Redesigning a minibinder against a bacterial nitrile hydratase-like protein

The target is a bacterial protein containing a nitrile hydratase alpha/thiocyanate hydrolase gamma domain. The site considered here is formed mostly by loops, with some help from helices and a strand.

The target sequence is: MIGARLVAKAWTNPDFRERLLADADAVLISEGAQGAEIEHIEVKANEPGVHNVVVCTLCSCYPWALLGLPPNWYKSPEYRARIVREPRKVLNEMGLTLETETELRVWDSSSETRFLVLPEQPEGTDDLDLEDLARLVTRDSMIGVAKAITP

The starting design, a 93-residue minibinder, is: GKYPKKGKGPLSDLDKEGKGYITLEEIKKRLEELRKEAKKLPPKEAIRLVEEFHRDLLDFFDASKLSPEERKILDEVDDIHLDAIKRFFEEQQ

Predicted structure:
Amino acid sequence: MIGARLVAKAWTNPDFRERLLADADAVLISEGAQGAEIEHIEVKANEPGVHNVVVCTLCSCYPWALLGLPPNWYKSPEYRARIVREPRKVLNEMGLTLETETELRVWDSSSETRFLVLPEQPEGTDDLDLEDLARLVTRDSMIGVAKAITP
Amino acid sequence: GKYPKKGKGPLSDLDKEGKGYITLEEIKKRLEELRKEAKKLPPKEAIRLVEEFHRDLLDFFDASKLSPEERKILDEVDDIHLDAIKRFFEEQQ
């Protein structure tokens, strides 16, 4: 999954992370992400106190070139409606409980802009190589309904 | 129903008689043509075509007040879109 490789690189390379957040389209071209040229992508980083989650309320818009096929629940009317109205409750039902003080941001993708979440790197993983770091990055963590896997 | 839209997208071309609107029947007919075209095109071209069609529909539908039939049309567009994306990944293997 191309998205997981890019996240792992962003975790270990601050200059790459900065370029990815500033101009994801340019980075994706230079990284050889086939199909990414069809869509405009913006990456939103999770940080201490800030958590991002992605939806497409009108359709199933999704950075498929980076993430592969969207999961069925992402297309569901339930997810599309509820994540905008009661995002913390939806995330909690999916197994992610955010602290009250964490700012939760919901990004609504469209045919013109697709969003991707850059999850936080898990604690205790500084000694892993890129391949092992990429294995911690799931599709759900790049949608924002989960955190990266803790080894 | 009737969809008065003065946009410049491909769906506004369905009003060949200059009525000032297009009908749900005309949209459904174009959707059938889209389904056939998407199956014949290379996956990247099919994806682009379907995404353009979806964008054009939102110029005519009121997204805050979608009827059941309009929702069904959008769902069918999503299915065509997903099928094209599946074909794209199959060709990458």
């Amino acid at each position: 999954m191309i998205g997981a490789r890019l996240v792992a690189k962003a975790w270990t390379n601050p200059d790459f992370r900065e370029r990815l957040l500033a101009d994801a389209d340019a980075v994706l071209i230079s990284e050889g992400a086939q199909g990414a040229e069809i869509e405009h992508i913006e990456v939103k980083a999770n940080e201490p106190g800030v958590h991002n989650v992605v939806v497409c309320t009108l359709c199933s818009c999704y950075p498929w070139a980076l993430l592969g096929l969207p999961p069925n629940w992402y297309k569901s009317p339930e997810y599309r409606a509820r994540i905008v109205r009661e995002p913390r409750k939806v995330l909690n039902e999916m197994g992610l409980t955010l602290e009250t003080e964490t700012e939760l941001r919901v990004w609504d993708s469209s045919s013109e802009t697709r969003f991707l979440v850059l999850p936080e790197q898990p604690e205790g993983t500084d000694d892993l190589d890129l391949e092992d770091l990429a294995r911690l990055v799931t599709r759900d963590s790049m949608i924002g309904v989960a955190k990266a896997i803790t080894p | 129903g009737k969809y008065p839209k003065k946009g410049k997208g491909p769906l506004s071309d369905l009003d060949k008689e200059g009525k000032g609107y297009i009908t749900l029947e005309e949209i459904k007919k174009r959707l059938e043509e889209l389904r056939k075209e998407a199956k014949k095109l290379p996956p990247k071209e099919a994806i682009r075509l379907v995404e353009e069609f979806h964008r054009d529909l939102l110029d005519f539908f009121d997204a805050s007040k979608l009827s059941p039939e309009e929702r069904k049309i959008l769902d069918e567009v999503d299915d065509i879109h997903l099928d094209a994306i599946k074909r794209f990944f199959e060709e990458q293997q």

All structures and binding outcomes here are computational predictions, not experimental measurements. Each mutant is compared with the parent, the best design up to that point. Replacements are always in the binder.

The first mutant combines K to E at position 44 and H to F at position 54, both in helix 2, with L to F at position 82 in helix 3. The starting design has no reliable placement on the target, so the old residues have no known partners. The mutant ranks lower, and its placement is also uncertain.

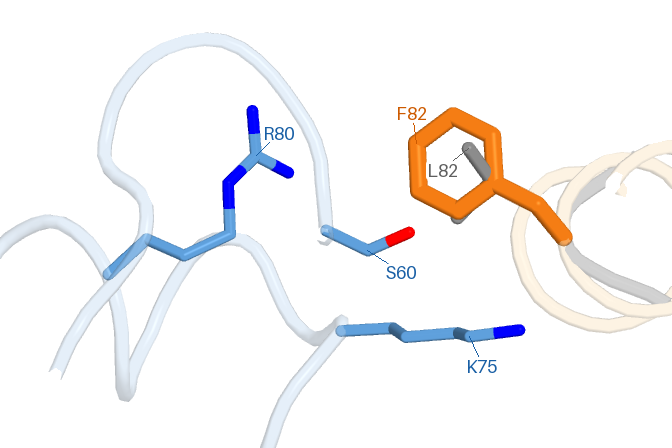
L to F at position 82 near target S60, K75 and R80, with the old binder overlaid on the new pose (old side chain gray, new one orange, target residues blue). Dashes in these pictures mark polar contacts in a single prediction; the discussion ignores those that don't recur across predictions.

The second mutant carries K to R at position 44 and I to A at position 47 in helix 2, plus F to E at position 89 in helix 3, again with no established contacts. The calculation disfavors it. Two hydrophobic side chains are given up, but without a dependable complex the cause remains open.

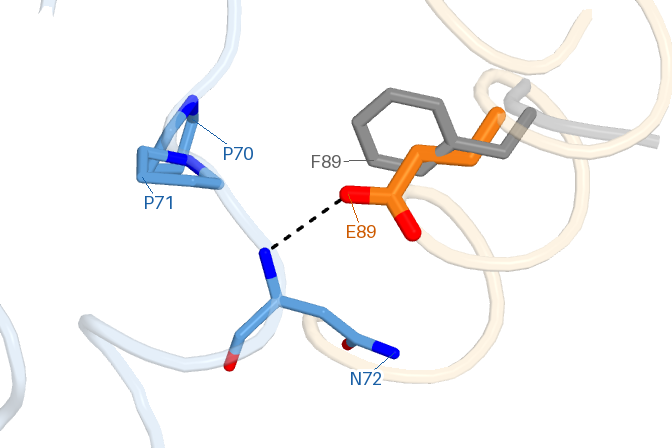
F to E at position 89 near target P70, P71 and N72, with the old binder overlaid on the new pose.

Two neighbors in helix 3 change next, I to L at position 85 and K to D at position 86. Neither has a known partner. This pairing of a conservative swap with a charge reversal underperforms in silico, and the binding mode stays unresolved.

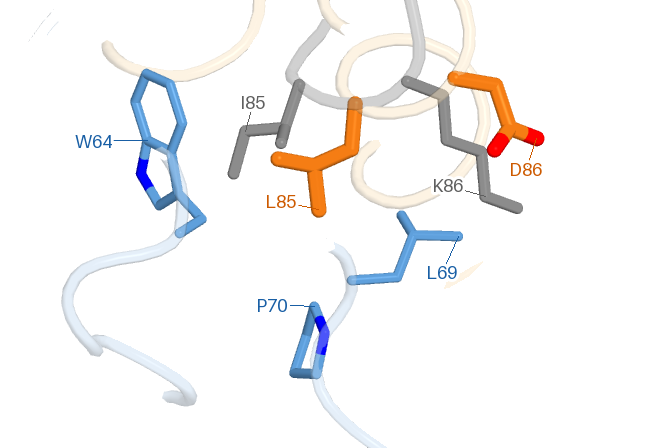
I to L at position 85 and K to D at position 86, with target W64, L69 and P70.

The same helix receives D to Q at position 78 and F to M at position 88, where contacts are likewise undefined. Removing this charge and this ring is predicted to be deleterious. No credible pose emerges to explain why.

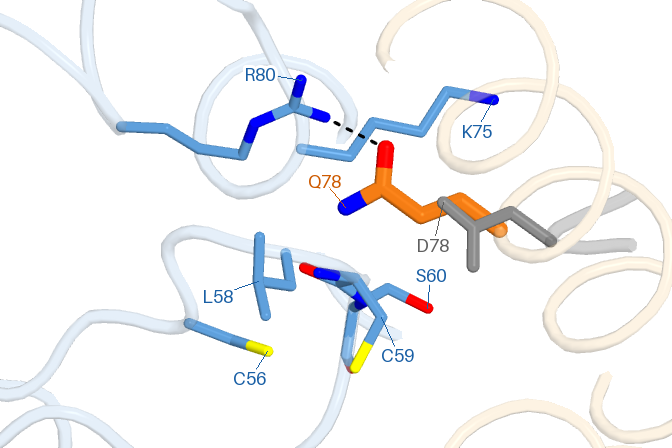
D to Q at position 78, with target L58, C59, S60, K75 and R80.

Another mutant joins I to F at position 47, D to A at position 78 and F to H at position 89, none with an assigned partner. It ranks worse than the parent. The complex is still too uncertain to interpret.

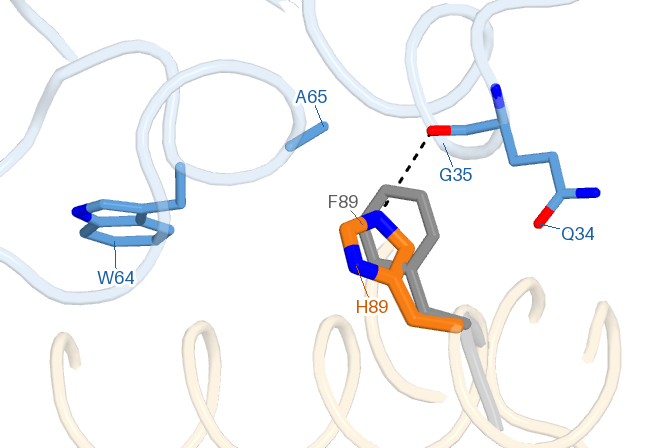
F to H at position 89 near target Q34, G35, W64 and A65, with the old binder overlaid on the new pose.

A single replacement follows, E to N at position 51 in helix 2, where the glutamate has no defined contacts. The mutant outperforms the starting design in silico and becomes the parent. The binder now has a defined pose, in which N51 hydrogen bonds to target E39 and R114. An amide can both donate and accept hydrogen bonds, which probably suits these oppositely charged partners, whereas a glutamate could be repelled by E39.

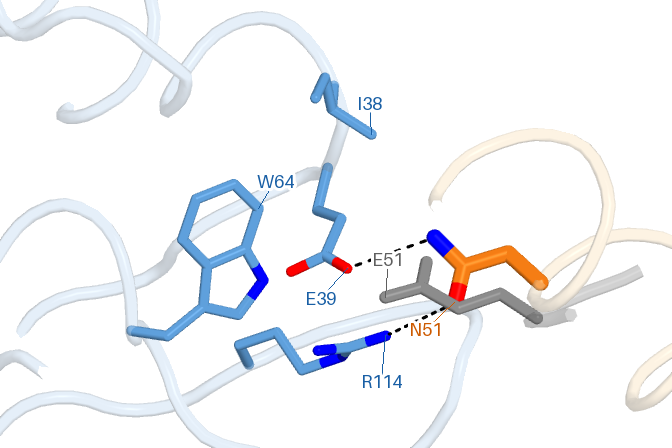
E to N at position 51, with target I38, E39, W64 and R114.

Farther along helix 2 comes L to E at position 58. The binder's leucine rests against a target leucine that happens also to be numbered 58. The replacement is predicted to be neutral and is not kept. The glutamate preserves that packing and hydrogen bonds to the side chain and backbone of target S111, but binder D78 loses contacts with target C59 and S60. Gains and losses may cancel.

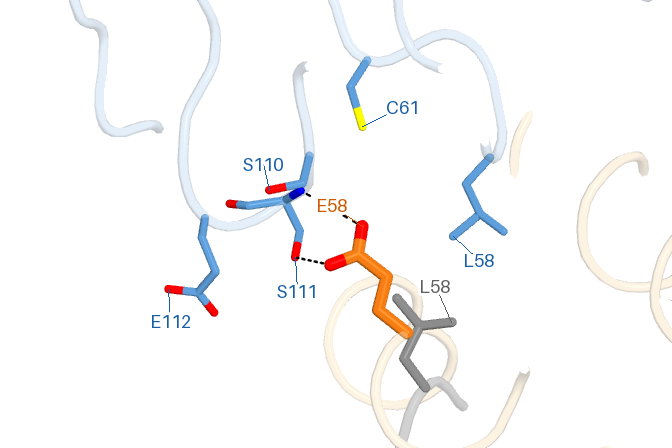
L to E at position 58, with target L58, C61, S110, S111 and E112.

Helix 3 then takes L to M at position 82 and F to M at position 89. Binder L82 lies against target P70, and F89 against target W64, G68 and L69. The pair is disfavored by the calculation. Both methionines keep these partners, although binder K44 loses a hydrogen bond to target Q34. Flexible chains may fill this surface less well than the originals, but the two effects cannot be separated.

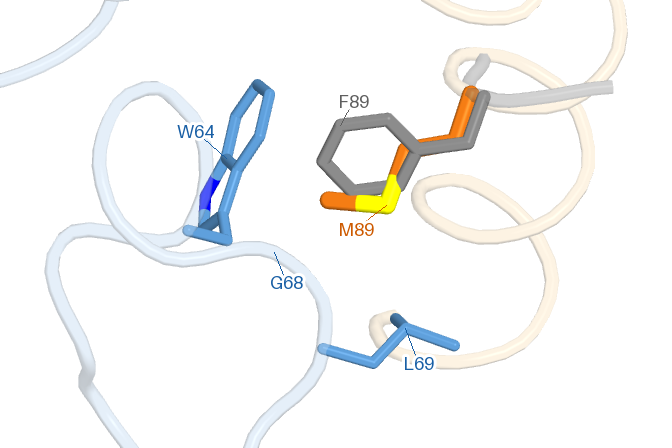
F to M at position 89, with target W64, G68 and L69.

The next mutant has K to L at position 44, L to E at position 58 and L to I at position 74 in helix 3. In the parent, K44 hydrogen bonds to target Q34, forms a salt bridge with E37 and packs against I38. Binder L58 touches target L58, while L74 has no consistent partner. The combination ranks higher, and all three replacements are carried forward. L44 retains only target I38, E58 again hydrogen bonds to target S111, and I74 reaches target L58. Since E58 alone was neutral, the benefit plausibly involves hydrophobic packing at 44 or 74, alone or together with E58.

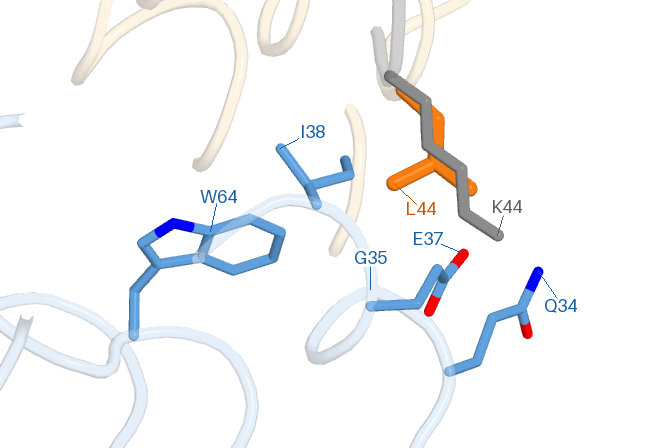
K to L at position 44, with target Q34, G35, E37, I38 and W64.

In helix 2, R to K at position 48 alters a residue that leans on target I38. The ranking is essentially unchanged, so arginine stays. Lysine only grazes I38, but new packing of binder L44 on target Q34 and binder R55 on target E112 may compensate.

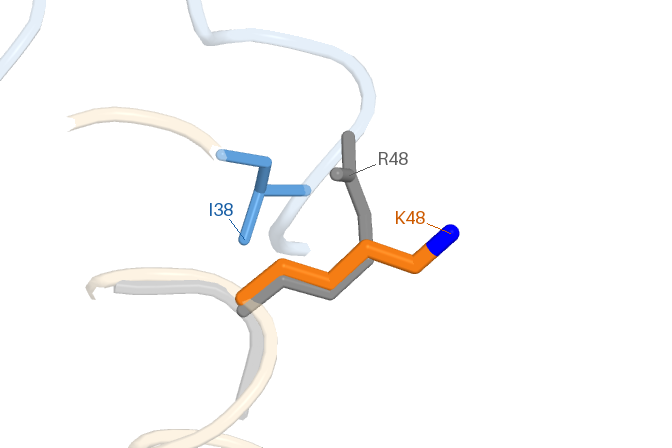
R to K at position 48, with target I38.

Two helix 3 replacements follow, D to E at position 79 and Q to L at position 92. D79 makes no lasting target contact, and Q92 just brushes target Q34. The calculation neither favors nor disfavors the mutant, and the parent is retained. The new side chains are as peripheral as the old, which probably explains the indifference.

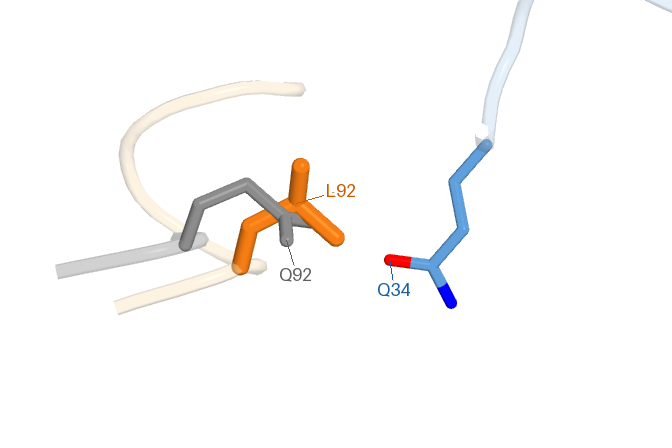
Q to L at position 92, with target Q34.

A to T at position 63, in a binder loop, is paired with I to Q at position 85. A63 scarcely reaches target L58, and I85 packs against target W64 and L69. This mutant is predicted to be beneficial and becomes the parent. The larger T63 settles against target L58, while Q85 keeps W64 but not L69. Binder L44 also gains target Q34 and W64, and H54 gains target S111. Closer seating of helix 2 may contribute, though neither replacement can be credited alone.

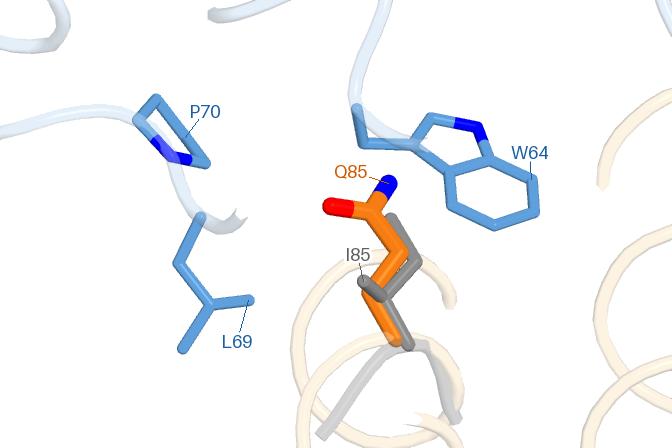
I to Q at position 85, with target W64, L69 and P70.

The following mutant combines H to N at position 54 with F to V at position 89. H54 rests on target S111, and F89 spans target W64, G68 and L69. It ranks lower. N54 hardly meets S111 and V89 reaches only L69, suggesting that one or both smaller side chains leave useful surface uncovered.

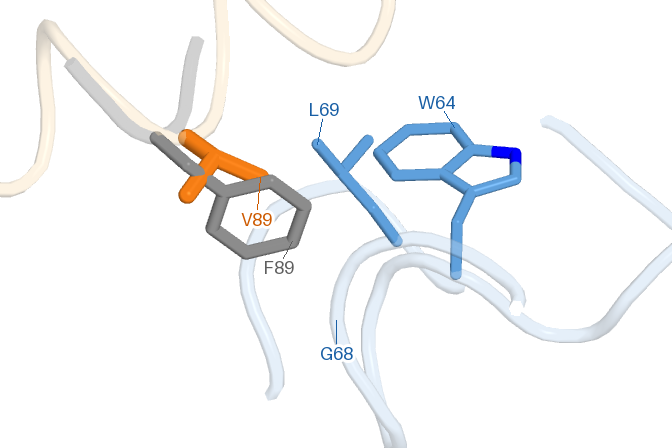
F to V at position 89, with target W64, G68 and L69.

F to Y at position 88 adds a hydroxyl to a ring that contacts target Q34 and W64. The mutant performs on a par with the parent in silico and is set aside. Tyrosine keeps W64 and hydrogen bonds to Q34, a bond that may merely replace those both groups would make with water.

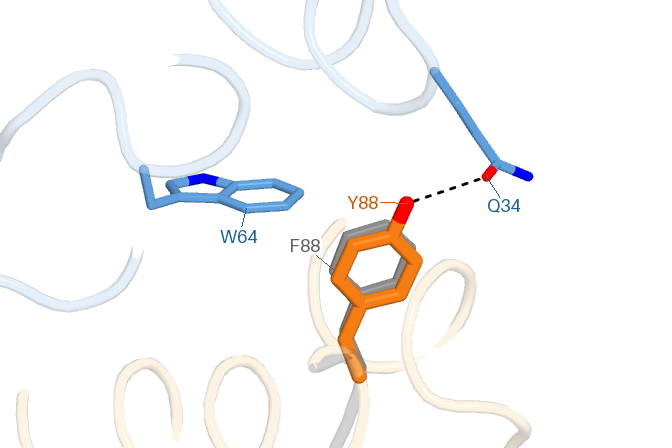
F to Y at position 88, with target Q34 and W64.

H to M at position 54 again changes the residue lying against target S111. The calculation favors this mutant, which becomes the parent. M54 still packs on S111, and binder N51 now packs against target E39 and hydrogen bonds to the S111 backbone. Binder L44 trades target Q34 for G35, while I47 loses target I38 and R48 loses a salt bridge with target E37. A long, flexible side chain may let helix 2 fit better here. The shorter asparagine and bulkier phenylalanine appeared only alongside other replacements, so they are imperfect comparisons.

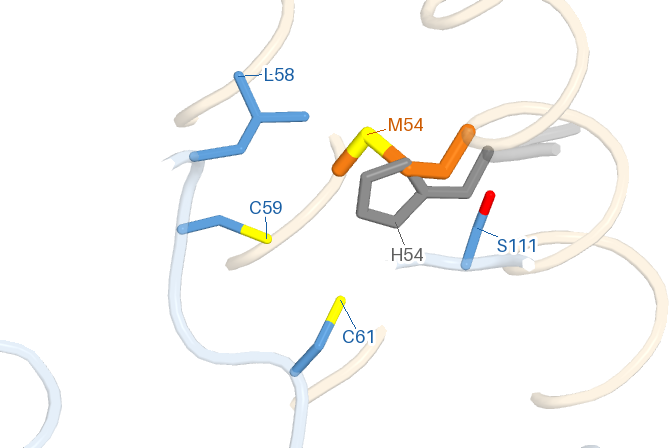
H to M at position 54, with target L58, C59, C61 and S111.

R to L at position 48 is then combined with L to A at position 82. R48 packs against target I38, and L82 against target P70. The mutant ranks far worse and no longer has a reliable pose. Shortening side chains on both helices may remove supports that position the binder, but either replacement could be responsible.

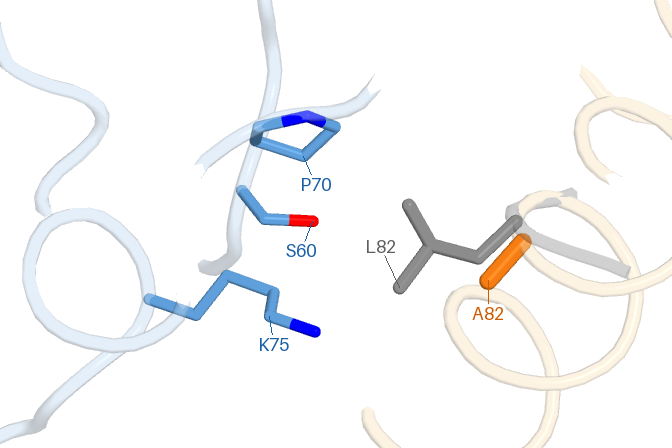
L to A at position 82 near target S60, P70 and K75, with the mutant overlaid on the parent's pose.

Another pair consists of L to Y at loop position 66 and D to E at position 78. Binder L66 makes glancing contact with target L58, while D78 packs on target C59 and hydrogen bonds to S60. The pair is predicted to be strongly deleterious. Y66 packs against target L58 and E78 keeps the old partners, but binder L44 loses target W64, and N51 loses its packing on target E39 and its bond to the S111 backbone. The added bulk may displace helix 2, although the contacts do not fully explain so large a drop.

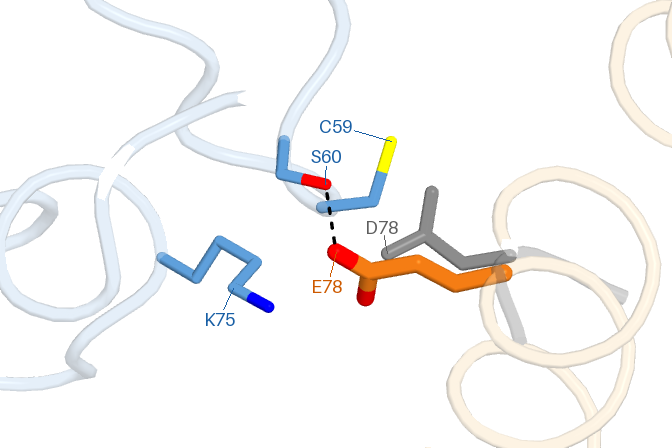
D to E at position 78, with target C59, S60 and K75.

The best design is therefore the mutant that introduced M54. It also carries L44, N51, E58, T63, I74 and Q85, ranks far above the starting design, and has a confidently predicted interface.

Its sequence is: GKYPKKGKGPLSDLDKEGKGYITLEEIKKRLEELRKEAKKLPPLEAIRLVNEFMRDLEDFFDTSKLSPEERKIIDEVDDIHLDAQKRFFEEQQ

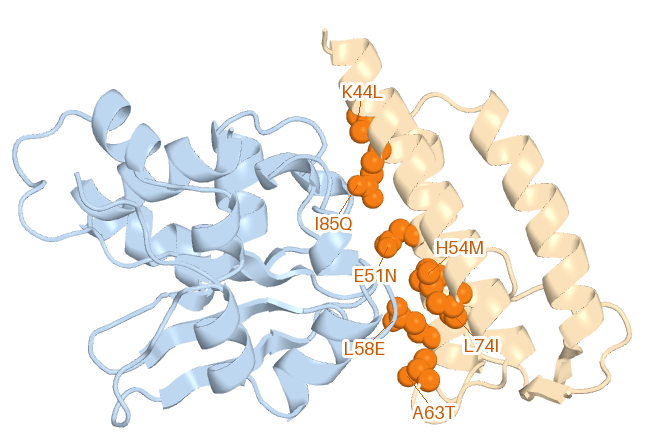
The final complex, with the target pale blue, the binder pale orange and side chains that differ from the start as orange spheres.

For this target, the predictions favor a polar center flanked by hydrophobic packing. The clearest preferences, each isolated by a single replacement, are asparagine over glutamate at binder position 51, facing target E39, S111 and R114, and methionine over histidine at 54, against S111. Nearby, binder E58 hydrogen bonds to target S111 and R55 forms a salt bridge with target E112. On one flank, binder L44, I47, Q85, F88 and F89 surround target W64, with R48 on target I38 and L82 on target P70. On the other, the branched side chains of binder T63 and I74 meet target L58, and the short D78 hydrogen bonds to target S60.

The calculations disfavor mutants that give up phenylalanine at 89, shorten 48 and 82 together, or enlarge 66 and 78 together, though these warnings all come from combined replacements. Positions 79 and 92 appear tolerant, and an extra hydrogen bond at 58 or 88 brings no predicted gain by itself.